User: The target is a VOC domain-containing protein from Micromonosporaceae: MGFMHADDLVARVRLTVDDAASAMTFYREVFDAIELRRECLVDGQIVGAELVVGRHRLVISAWDSDLTSTGWGEEFPADATDPVLRLECAESAAVLRRAVAAGARVVPPADDTHAVIIRDPVGQRWTLVDGV

The starting antibody Fv, numbered sequentially along each chain, is: VH: EVQLVESGGGLVQPGGSLRLSCATSGFTFSDWPMSWVRQPPGKALEWLGFIRDTAKGETTEYSASVKGRFSISRDNSQSILYLQMNTLRAEDSATYYCARLDEYNPDNEYWGQGTSVTVSS VL: DIVMTQSPSSLAVSAGEKVTMSCKSSQSLVDSGTGVDELAWYQQKPGQSPKLLIYWAELRNSGVPDRFTGSGSGTDFTLTINGVQAEDLAVYYCKQDLNGSTFGGGTKLELK

Co-folded model of the target and the binder:
């Protein structure tokens, strides 16, 4: 992933999740995420990952792992504001259907003029936009 | 667990009035739009209308078949949905259901068991 | 008002057969904001409340067997049952949710 000139288009997000393997599967299969790295236990159980999702970098760790005590993802800011991330999709309606089929939920809009926001199975909010 | 329980059905004469209640539990009632649906014996389901959640002003919409005769209201303090039916006709005889239909996440819907209304002389 | 037309009104099949039923709307059911079709399919057995099978034209509700398939877009929609079983005997309704709600007239499924 190349460096972008406008940093406000790229988020770096640190997430603690119930199951790192399930989270990775969701992002890869629904949002076409690219895996940069993963952390596994000796038995092969995945406990952490770093992913590129659209223009964003997500670092995840299983809530019951020791990864946070080892400094995993400390270079990423903690998510204190629950941001809504913008994902550009070739066909956003198709991604929306796949996301909901995989456990995402639509966040009901406050009025008819707001863009549709979804919350993914690990709690991260997204807006899906048609684009390249 | 989400529960919806209709009551107030019964026998009524043509031209009469009847108010149905739907007691709700297991969710924050004021956050949800609520619908009424009826089904005459042996016939198709018919959506009658709905009332919006409090954040959207509790506004109502009705099907053409009942507009002007039926009104939907809600008591958020008691978590009760109402259907006021006026100027009843024989064709209003049906089982009446309340439902929590979810426009944005349709797999999150619930239906009551229904209450029977019979309009006859 | 959006008019929903289902066909056929009834049909009889043998167990294990493939069943297809149609639902047509008087106008497009595509939501301009999300791009999805606001079309659902319900199953109703005698004496029971309706049960949601399919929403957004093609997404199966939790617990619905994969022999039930929804398809179509815009104004023309289809419910398919691949390998009908005895517990599938019911009336099937489509419902639009784009502007208020409207049910179709239903398709009654019977065994021969």
């Amino acid at each position: 992933m190349g460096f972008m000139h406008a940093d406000d288009l790229v988020a770096r997000v640190r997430l603690t999740v119930d199951d790192a393997a399930s989270a990775m599967t969701f992002y890869r299969e629904v949002f076409d995420a690219i895996e940069l790295r993963r952390e596994c236990l000796v038995d092969g159980q995945i406990v952490g990952a770093e992913l590129v999702v659209g223009r964003h970098r997500l670092v995840i760790s299983a809530w019951d792992s020791d990864l946070t005590s080892t400094g995993w993802g400390e270079e990423f800011p903690a998510d204190a504001t629950d941001p809504v991330l913008r994902l550009e999709c070739a066909e956003s309606a198709a991604v929306l259907r796949r996301a909901v089929a995989a456990g995402a939920r639509v966040v009901p809009p406050a009025d008819d003029t707001h863009a549709v926001i979804i919350r993914d199975p690990v709690g991260q909010r997204w807006t899906l936009v048609d684009g390249v | 667990e989400v529960q919806l329980v209709e009551s107030g059905g019964g026998l009524v004469q043509p031209g009469g009035s009847l108010r149905l209640s739907c007691a709700t539990s297991g969710f924050t009632f004021s956050d949800w739009p609520m619908s009424w649906v009826r089904q005459p014996p042996g016939k198709a389901l018919e959506w009658l209308g709905f009332i919006r959640d409090t954040a959207k002003g509790e506004t109502t919409e009705y099907s053409a078949s009942v507009k002007g005769r039926f009104s939907i209201s809600r008591d958020n303090s008691q978590s009760i949905l109402y259907l006021q039916m006026n100027t009843l006709r024989a064709e209003d005889s049906a089982t009446y259901y309340c439902a929590r239909l979810d426009e944005y996440n349709p797999d999150n819907e619930y239906w009551g068991q229904g209450t029977s209304v019979t309009v006859s002389s | 008002d959006i008019v929903m037309t289902q066909s056929p009104s009834s049909l009889a099949v043998s167990a294990g057969e493939k069943v297809t039923m149609s639902c047509k709307s008087s106008q497009s059911l595509v939501d301009s904001g999300t791009g999805v079709d606001e079309l659902a399919w319900y199953q109703q057995k005698p004496g029971q409340s309706p049960k949601l099978l399919i929403y957004w034209a093609e997404l199966r509700n939790s617990g619905v067997p994969d022999r039930f398939t929804g398809s179509g877009s815009g104004t023309d929609f289809t419910l398919t049952i691949n390998g009908v079983q005895a517990e599938d005997l019911a009336v099937y309704y489509c419902k639009q949710d784009l502007n208020g709600s409207t049910f179709g007239g239903g398709t009654k499924l019977e065994l021969k």

Expert: All structures and binding outcomes here are computed predictions, not assay measurements.

User: How do heavy-chain N108S and light-chain G33S compare with the starting baseline?

Expert: Heavy-chain N108 grazes target R105, and light-chain G33 grazes target V116. The variant is predicted to underperform, so the baseline stays. Heavy-chain S108 hydrogen-bonds to R105, but light-chain S33 only brushes target H114 and V116, and light-chain L59 loses its packing against target V100. That loss may outweigh the new bond.

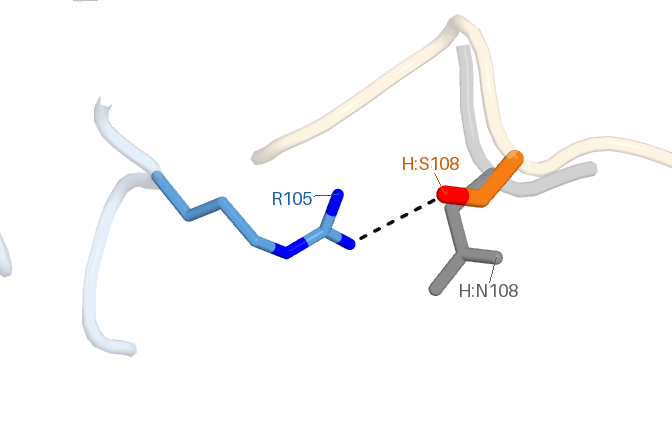
Heavy-chain N108S beside target R105, with the old side chain gray, the new one orange and the target blue. Dashes in these pictures mark polar contacts in a single prediction; a bond that most other predictions lack is treated as absent in the text.

User: How would heavy-chain Y104W with light-chain G35V and W56L change the interaction?

Expert: Y104 rests on target V106, P108 and P109, G35 skims target A93 and R97, and W56 covers target L96, V100 and V106. Predicted binding weakens greatly, and no reliable pose emerges. Reshaping both aromatics may spoil the hydrophobic fit, though no mutation is isolated.

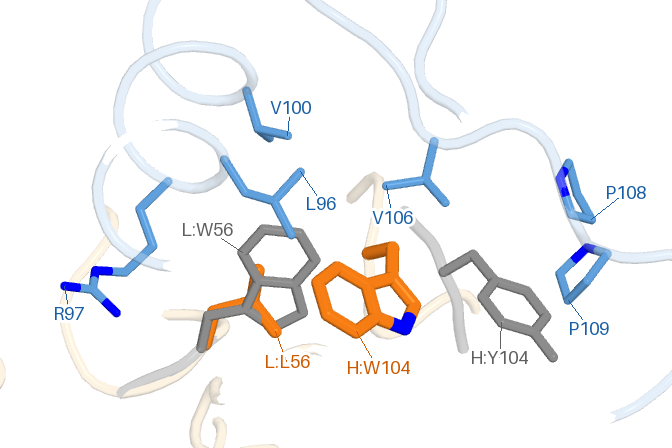
Heavy-chain Y104W and light-chain W56L, overlaid on the earlier pose near target L96, V100, V106 and P109.

User: What does heavy-chain Y104F alone do to recognition?

Expert: It removes the hydroxyl from the ring lying on target V106, P108 and P109. Predicted recognition suffers. Phenylalanine packs against the same residues, so the contacts don't explain the preference for tyrosine.

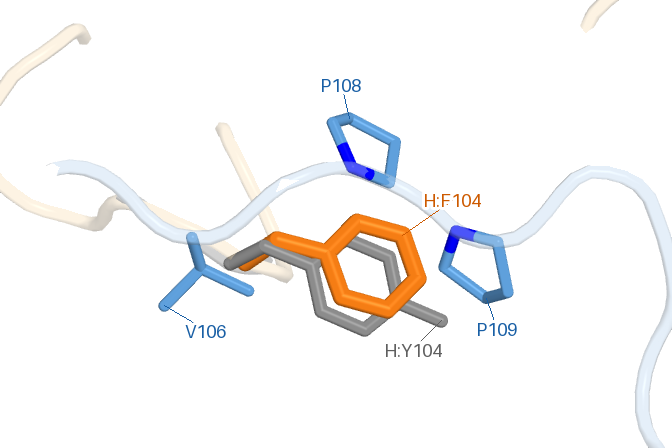
Heavy-chain Y104F with target V106, P108 and P109.

User: Would heavy-chain Y104G help or hurt the grip?

Expert: This takes the whole side chain off that same target loop. The modelled grip weakens sharply, with no dependable placement of the antibody. The ring probably supplies packing against valine and proline that glycine cannot.

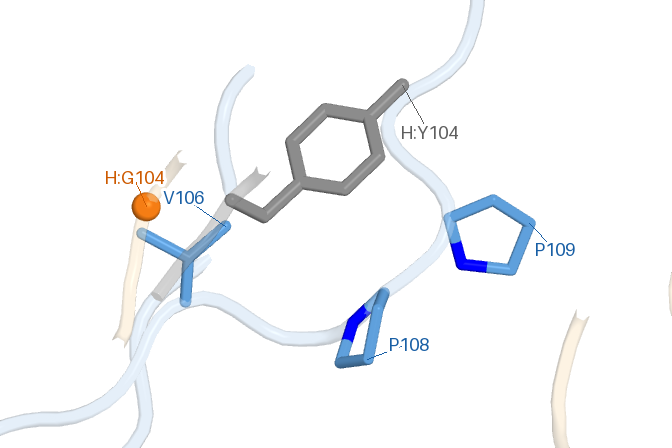
Heavy-chain Y104G with target V106, P108 and P109.

User: Evaluate heavy-chain Y104N with light-chain G33L against the baseline.

Expert: The baseline is still the starting design, with Y104 on the target's proline loop and G33 just reaching target V116. The variant is predicted to underperform badly and finds no convincing pose. A small polar amide is probably a poor substitute for the ring, although the leucine may contribute.

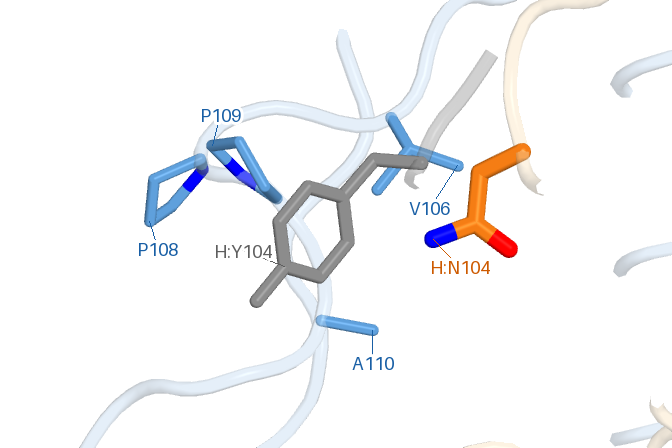
Heavy-chain Y104N with target V106, P108, P109 and A110.

User: How would pairing heavy-chain Y104N with heavy-chain N108T change things?

Expert: Y104 packs on target V106, P108 and P109, while N108 lightly touches target R105. The interaction is expected to be far weaker, again without a trustworthy pose. Both Y104N rounds resemble Y104G, which suggests the missing ring as a shared cause.

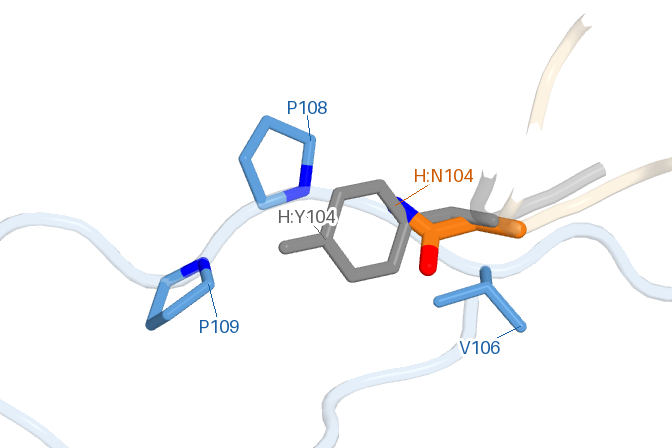
Heavy-chain Y104N with target V106, P108 and P109.

User: Help me understand how light-chain G33Y and G35L affect recognition.

Expert: These CDR-L1 glycines make only glancing contact, G33 with target V116 and G35 with target A93 and R97. Predicted recognition improves, and both mutations enter the baseline.

Y33 hydrogen-bonds to the backbone of target V107 and I117 and packs against target P109, T113, A115 and V116. L35 merely brushes target S92, A93 and D130. Tyrosine plausibly suits this site because its ring can cover nonpolar surface while its hydroxyl reaches exposed backbone, but this round doesn't separate the two mutations.

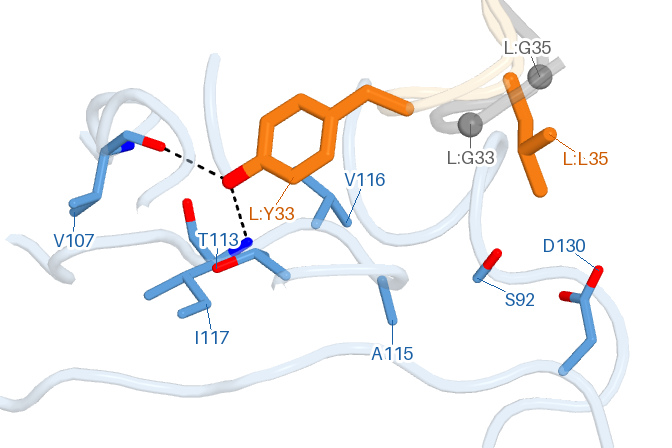
Light-chain G33Y and G35L with target S92, V107, T113, A115, V116, I117 and D130.

User: Would light-chain Y33L, W56I and E58D tighten or loosen the grip?

Expert: Y33 holds the contacts just described, W56 lies over target L96, V100 and V106, and E58 packs and forms a salt bridge with target R97. The predicted grip loosens greatly, and no pose is reliable. Losing aromatic surface and shortening the acid's reach could each contribute.

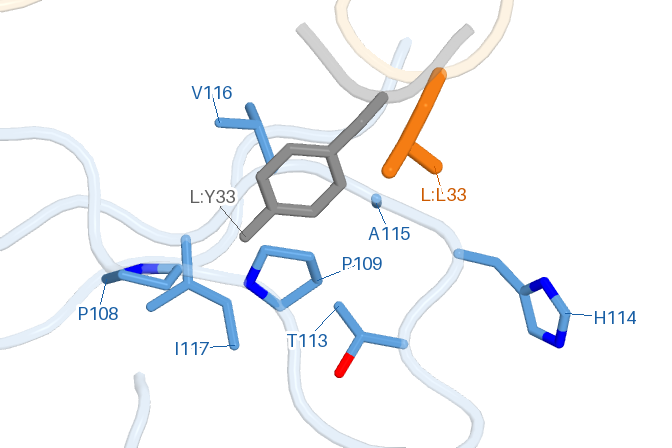
Light-chain Y33L, overlaid on the earlier pose near target P108, P109 and T113 through I117.

User: How do heavy-chain Y104E and N108Y with light-chain T34L compare with the baseline?

Expert: Y104 sits on the target's proline loop, N108 skims target R105, and T34 packs against target L96. The variant is predicted to fall far short, with no credible bound arrangement. A charge on that nonpolar loop is probably costly, though the two bulkier replacements might also crowd the interface.

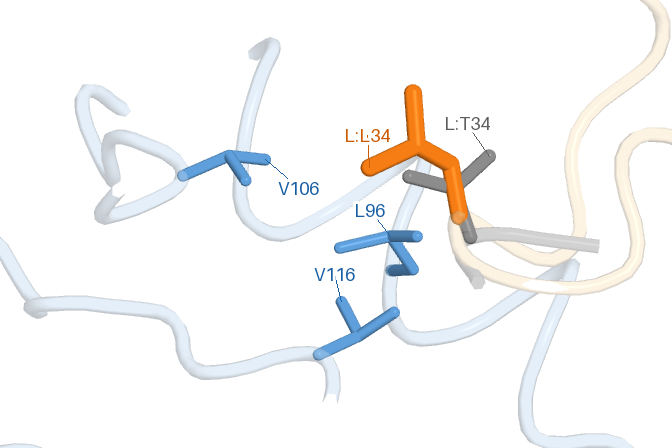
Light-chain T34L with target L96, V106 and V116.

User: How would light-chain L59M change the interaction?

Expert: In the current baseline, L59 of CDR-L2 leans on R97 in the target's helix. The mutation is predicted to strengthen the interaction and is carried forward. M59 keeps that contact and also reaches target A101, while light-chain Y33 gains a backbone-to-backbone hydrogen bond with target V116. The longer, more flexible side chain likely follows the helix surface better.

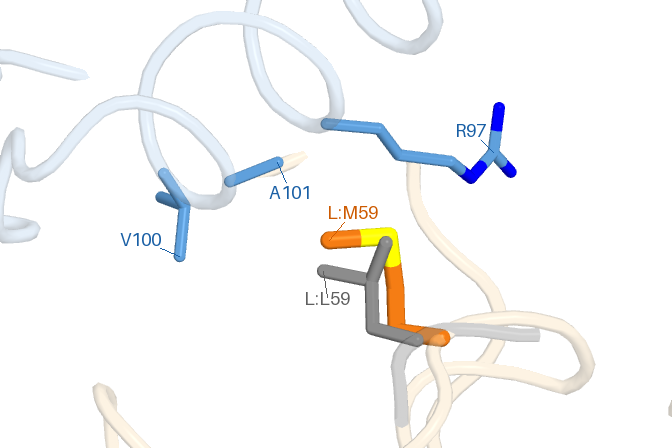
Light-chain L59M with target R97, V100 and A101.

User: What happens to recognition with light-chain Y33S and V36E?

Expert: Y33 packs and hydrogen-bonds around target V116, and V36 rests against target A93 and R97. Predicted recognition suffers severely, leaving no dependable pose. Serine is presumably too short to stand in for tyrosine despite its hydroxyl. Glutamate might seem a match for R97, but any attraction fails to rescue this pair.

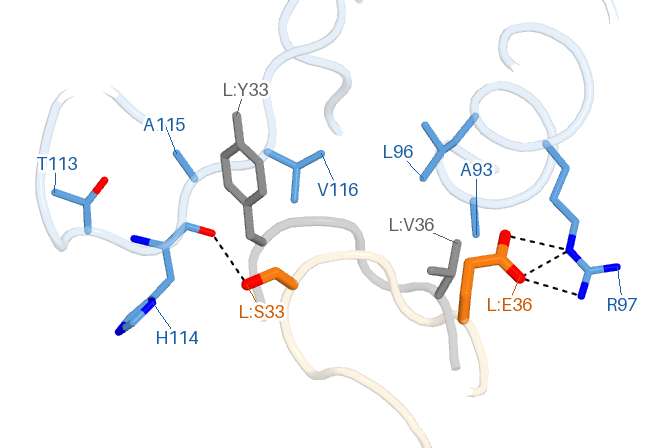
Light-chain Y33S and V36E with target A93, L96, R97 and T113 through V116.

User: Would heavy-chain W32Y help or hurt the grip?

Expert: W32, in CDR-H1, has no consistent contact with the target. The mutation is expected to weaken binding. Y32 makes no lasting contact either, but other contacts shift. Light-chain Y33 loses its bond to target V107 and its packing on target P109, and heavy-chain N105 loses a hydrogen bond to target R105. Light-chain Y33 and T34 gain packing on target H114 and V116, respectively. The tryptophan may support the binding loops indirectly.

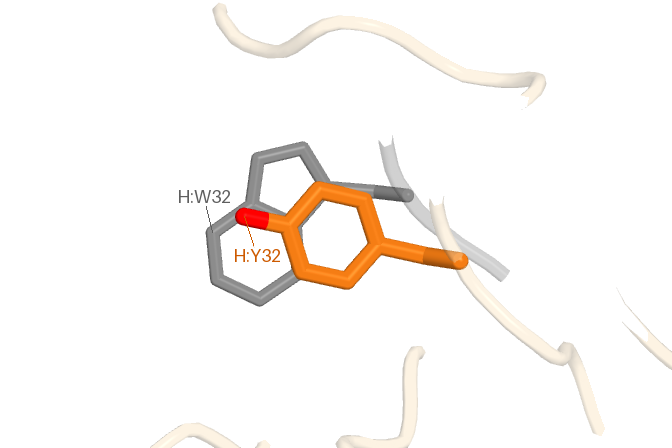
Heavy-chain W32Y, with no target residue close enough to draw.

User: Evaluate heavy-chain D102V with light-chain Y33R and T34A.

Expert: D102 has no stable target contact, Y33 lies among target P109, T113, A115 and V116, and T34 meets target L96. The variant is predicted to underperform by a wide margin and cannot be placed reliably. Arginine may fit the tyrosine's largely nonpolar site poorly, while the other mutations could alter loop shape or packing.

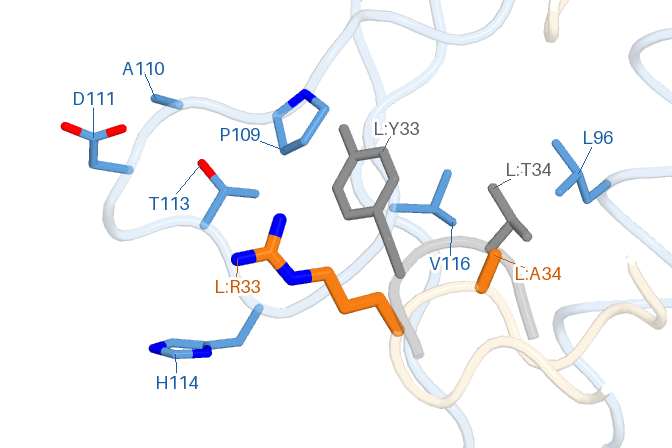
Light-chain Y33R and T34A, overlaid on the earlier pose near target L96, P109, D111, T113 and V116.

User: How would light-chain Y33G and E58D change the interaction?

Expert: Y33 bonds to the backbone of target V107, V116 and I117, and E58 both packs and pairs with target R97. The modelled interaction becomes much weaker. G33 only grazes V116, D58 keeps the salt bridge without the packing, and heavy-chain N105 loses its hydrogen bond to target R105. Losing the tyrosine's contacts probably matters, though the shorter acid may share the blame.

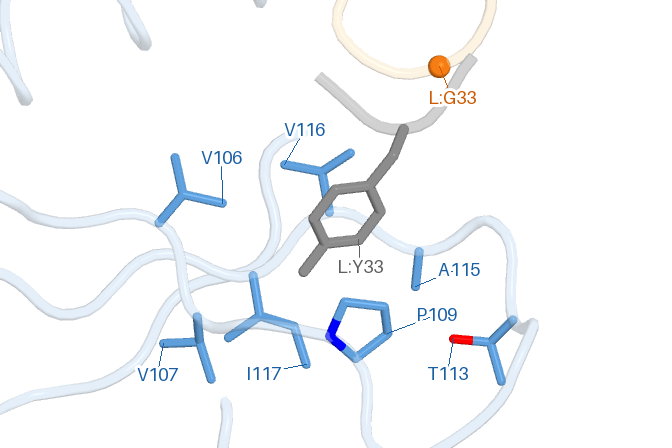
Light-chain Y33G with target V106, V107, P109, T113, A115, V116 and I117.

User: How do heavy-chain E58D and N108D with light-chain E38L affect recognition?

Expert: Heavy-chain E58 and light-chain E38 make no persistent target contact, and N108 just brushes target R105. Predicted recognition improves, so all three mutations join the baseline.

Heavy-chain D108 forms a salt bridge with R105, while the other two new residues still lack steady contact. Light-chain Y33 adds packing on target P108, though heavy-chain N105 loses its hydrogen bond to R105 and light-chain V36 no longer packs on target A93. Charge pairing with the arginine is a plausible reason for the gain, but no variant isolates it.

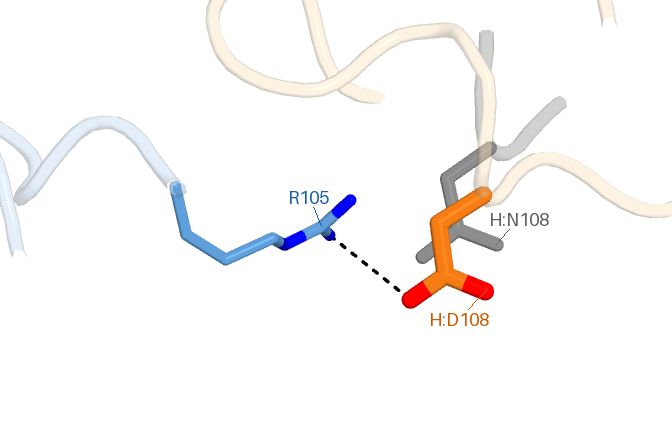
Heavy-chain N108D with target R105.

User: Which design comes out best overall?

Expert: The one carrying heavy-chain E58D and N108D with light-chain G33Y, G35L, E38L and L59M. It is predicted to bind far better than the start, with a confidently modelled interface: VH: EVQLVESGGGLVQPGGSLRLSCATSGFTFSDWPMSWVRQPPGKALEWLGFIRDTAKGDTTEYSASVKGRFSISRDNSQSILYLQMNTLRAEDSATYYCARLDEYNPDDEYWGQGTSVTVSS VL: DIVMTQSPSSLAVSAGEKVTMSCKSSQSLVDSYTLVDLLAWYQQKPGQSPKLLIYWAEMRNSGVPDRFTGSGSGTDFTLTINGVQAEDLAVYYCKQDLNGSTFGGGTKLELK

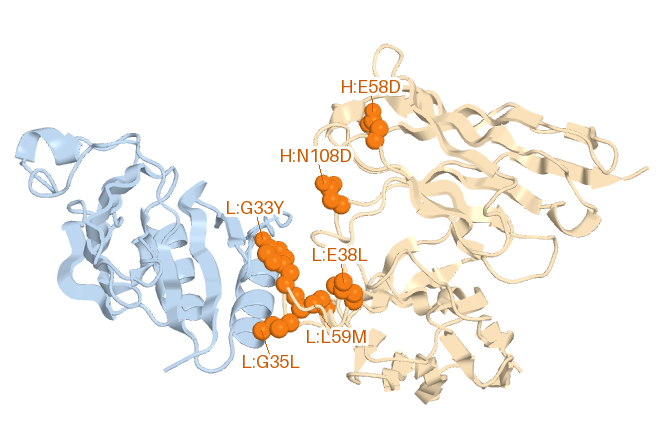
The final complex, with the target pale blue, the binder pale orange and side chains that differ from the start as orange spheres.

User: What does this target want from a binder?

Expert: On the target's loops, the predictions favor tyrosines: heavy-chain Y104 against target V106 and P109, and light-chain Y33 combining packing around target V116 with backbone hydrogen bonds. Heavy-chain N105 adds a polar link to the backbone of target V106.

Along the target's helix from L96 to A101, they favor packing from light-chain T34, V36, the aromatics Y55 and W56, and a flexible M59. Acids meet the target's arginines, with heavy-chain D107 and D108 at R105 and light-chain E58 at R97.

They disfavor replacing either loop-binding tyrosine, even with phenylalanine at heavy-chain 104, and swapping heavy-chain W32 for tyrosine despite its lack of contact. Shrinking light-chain W56 or E58 also looks risky, though that evidence comes only from combined mutations.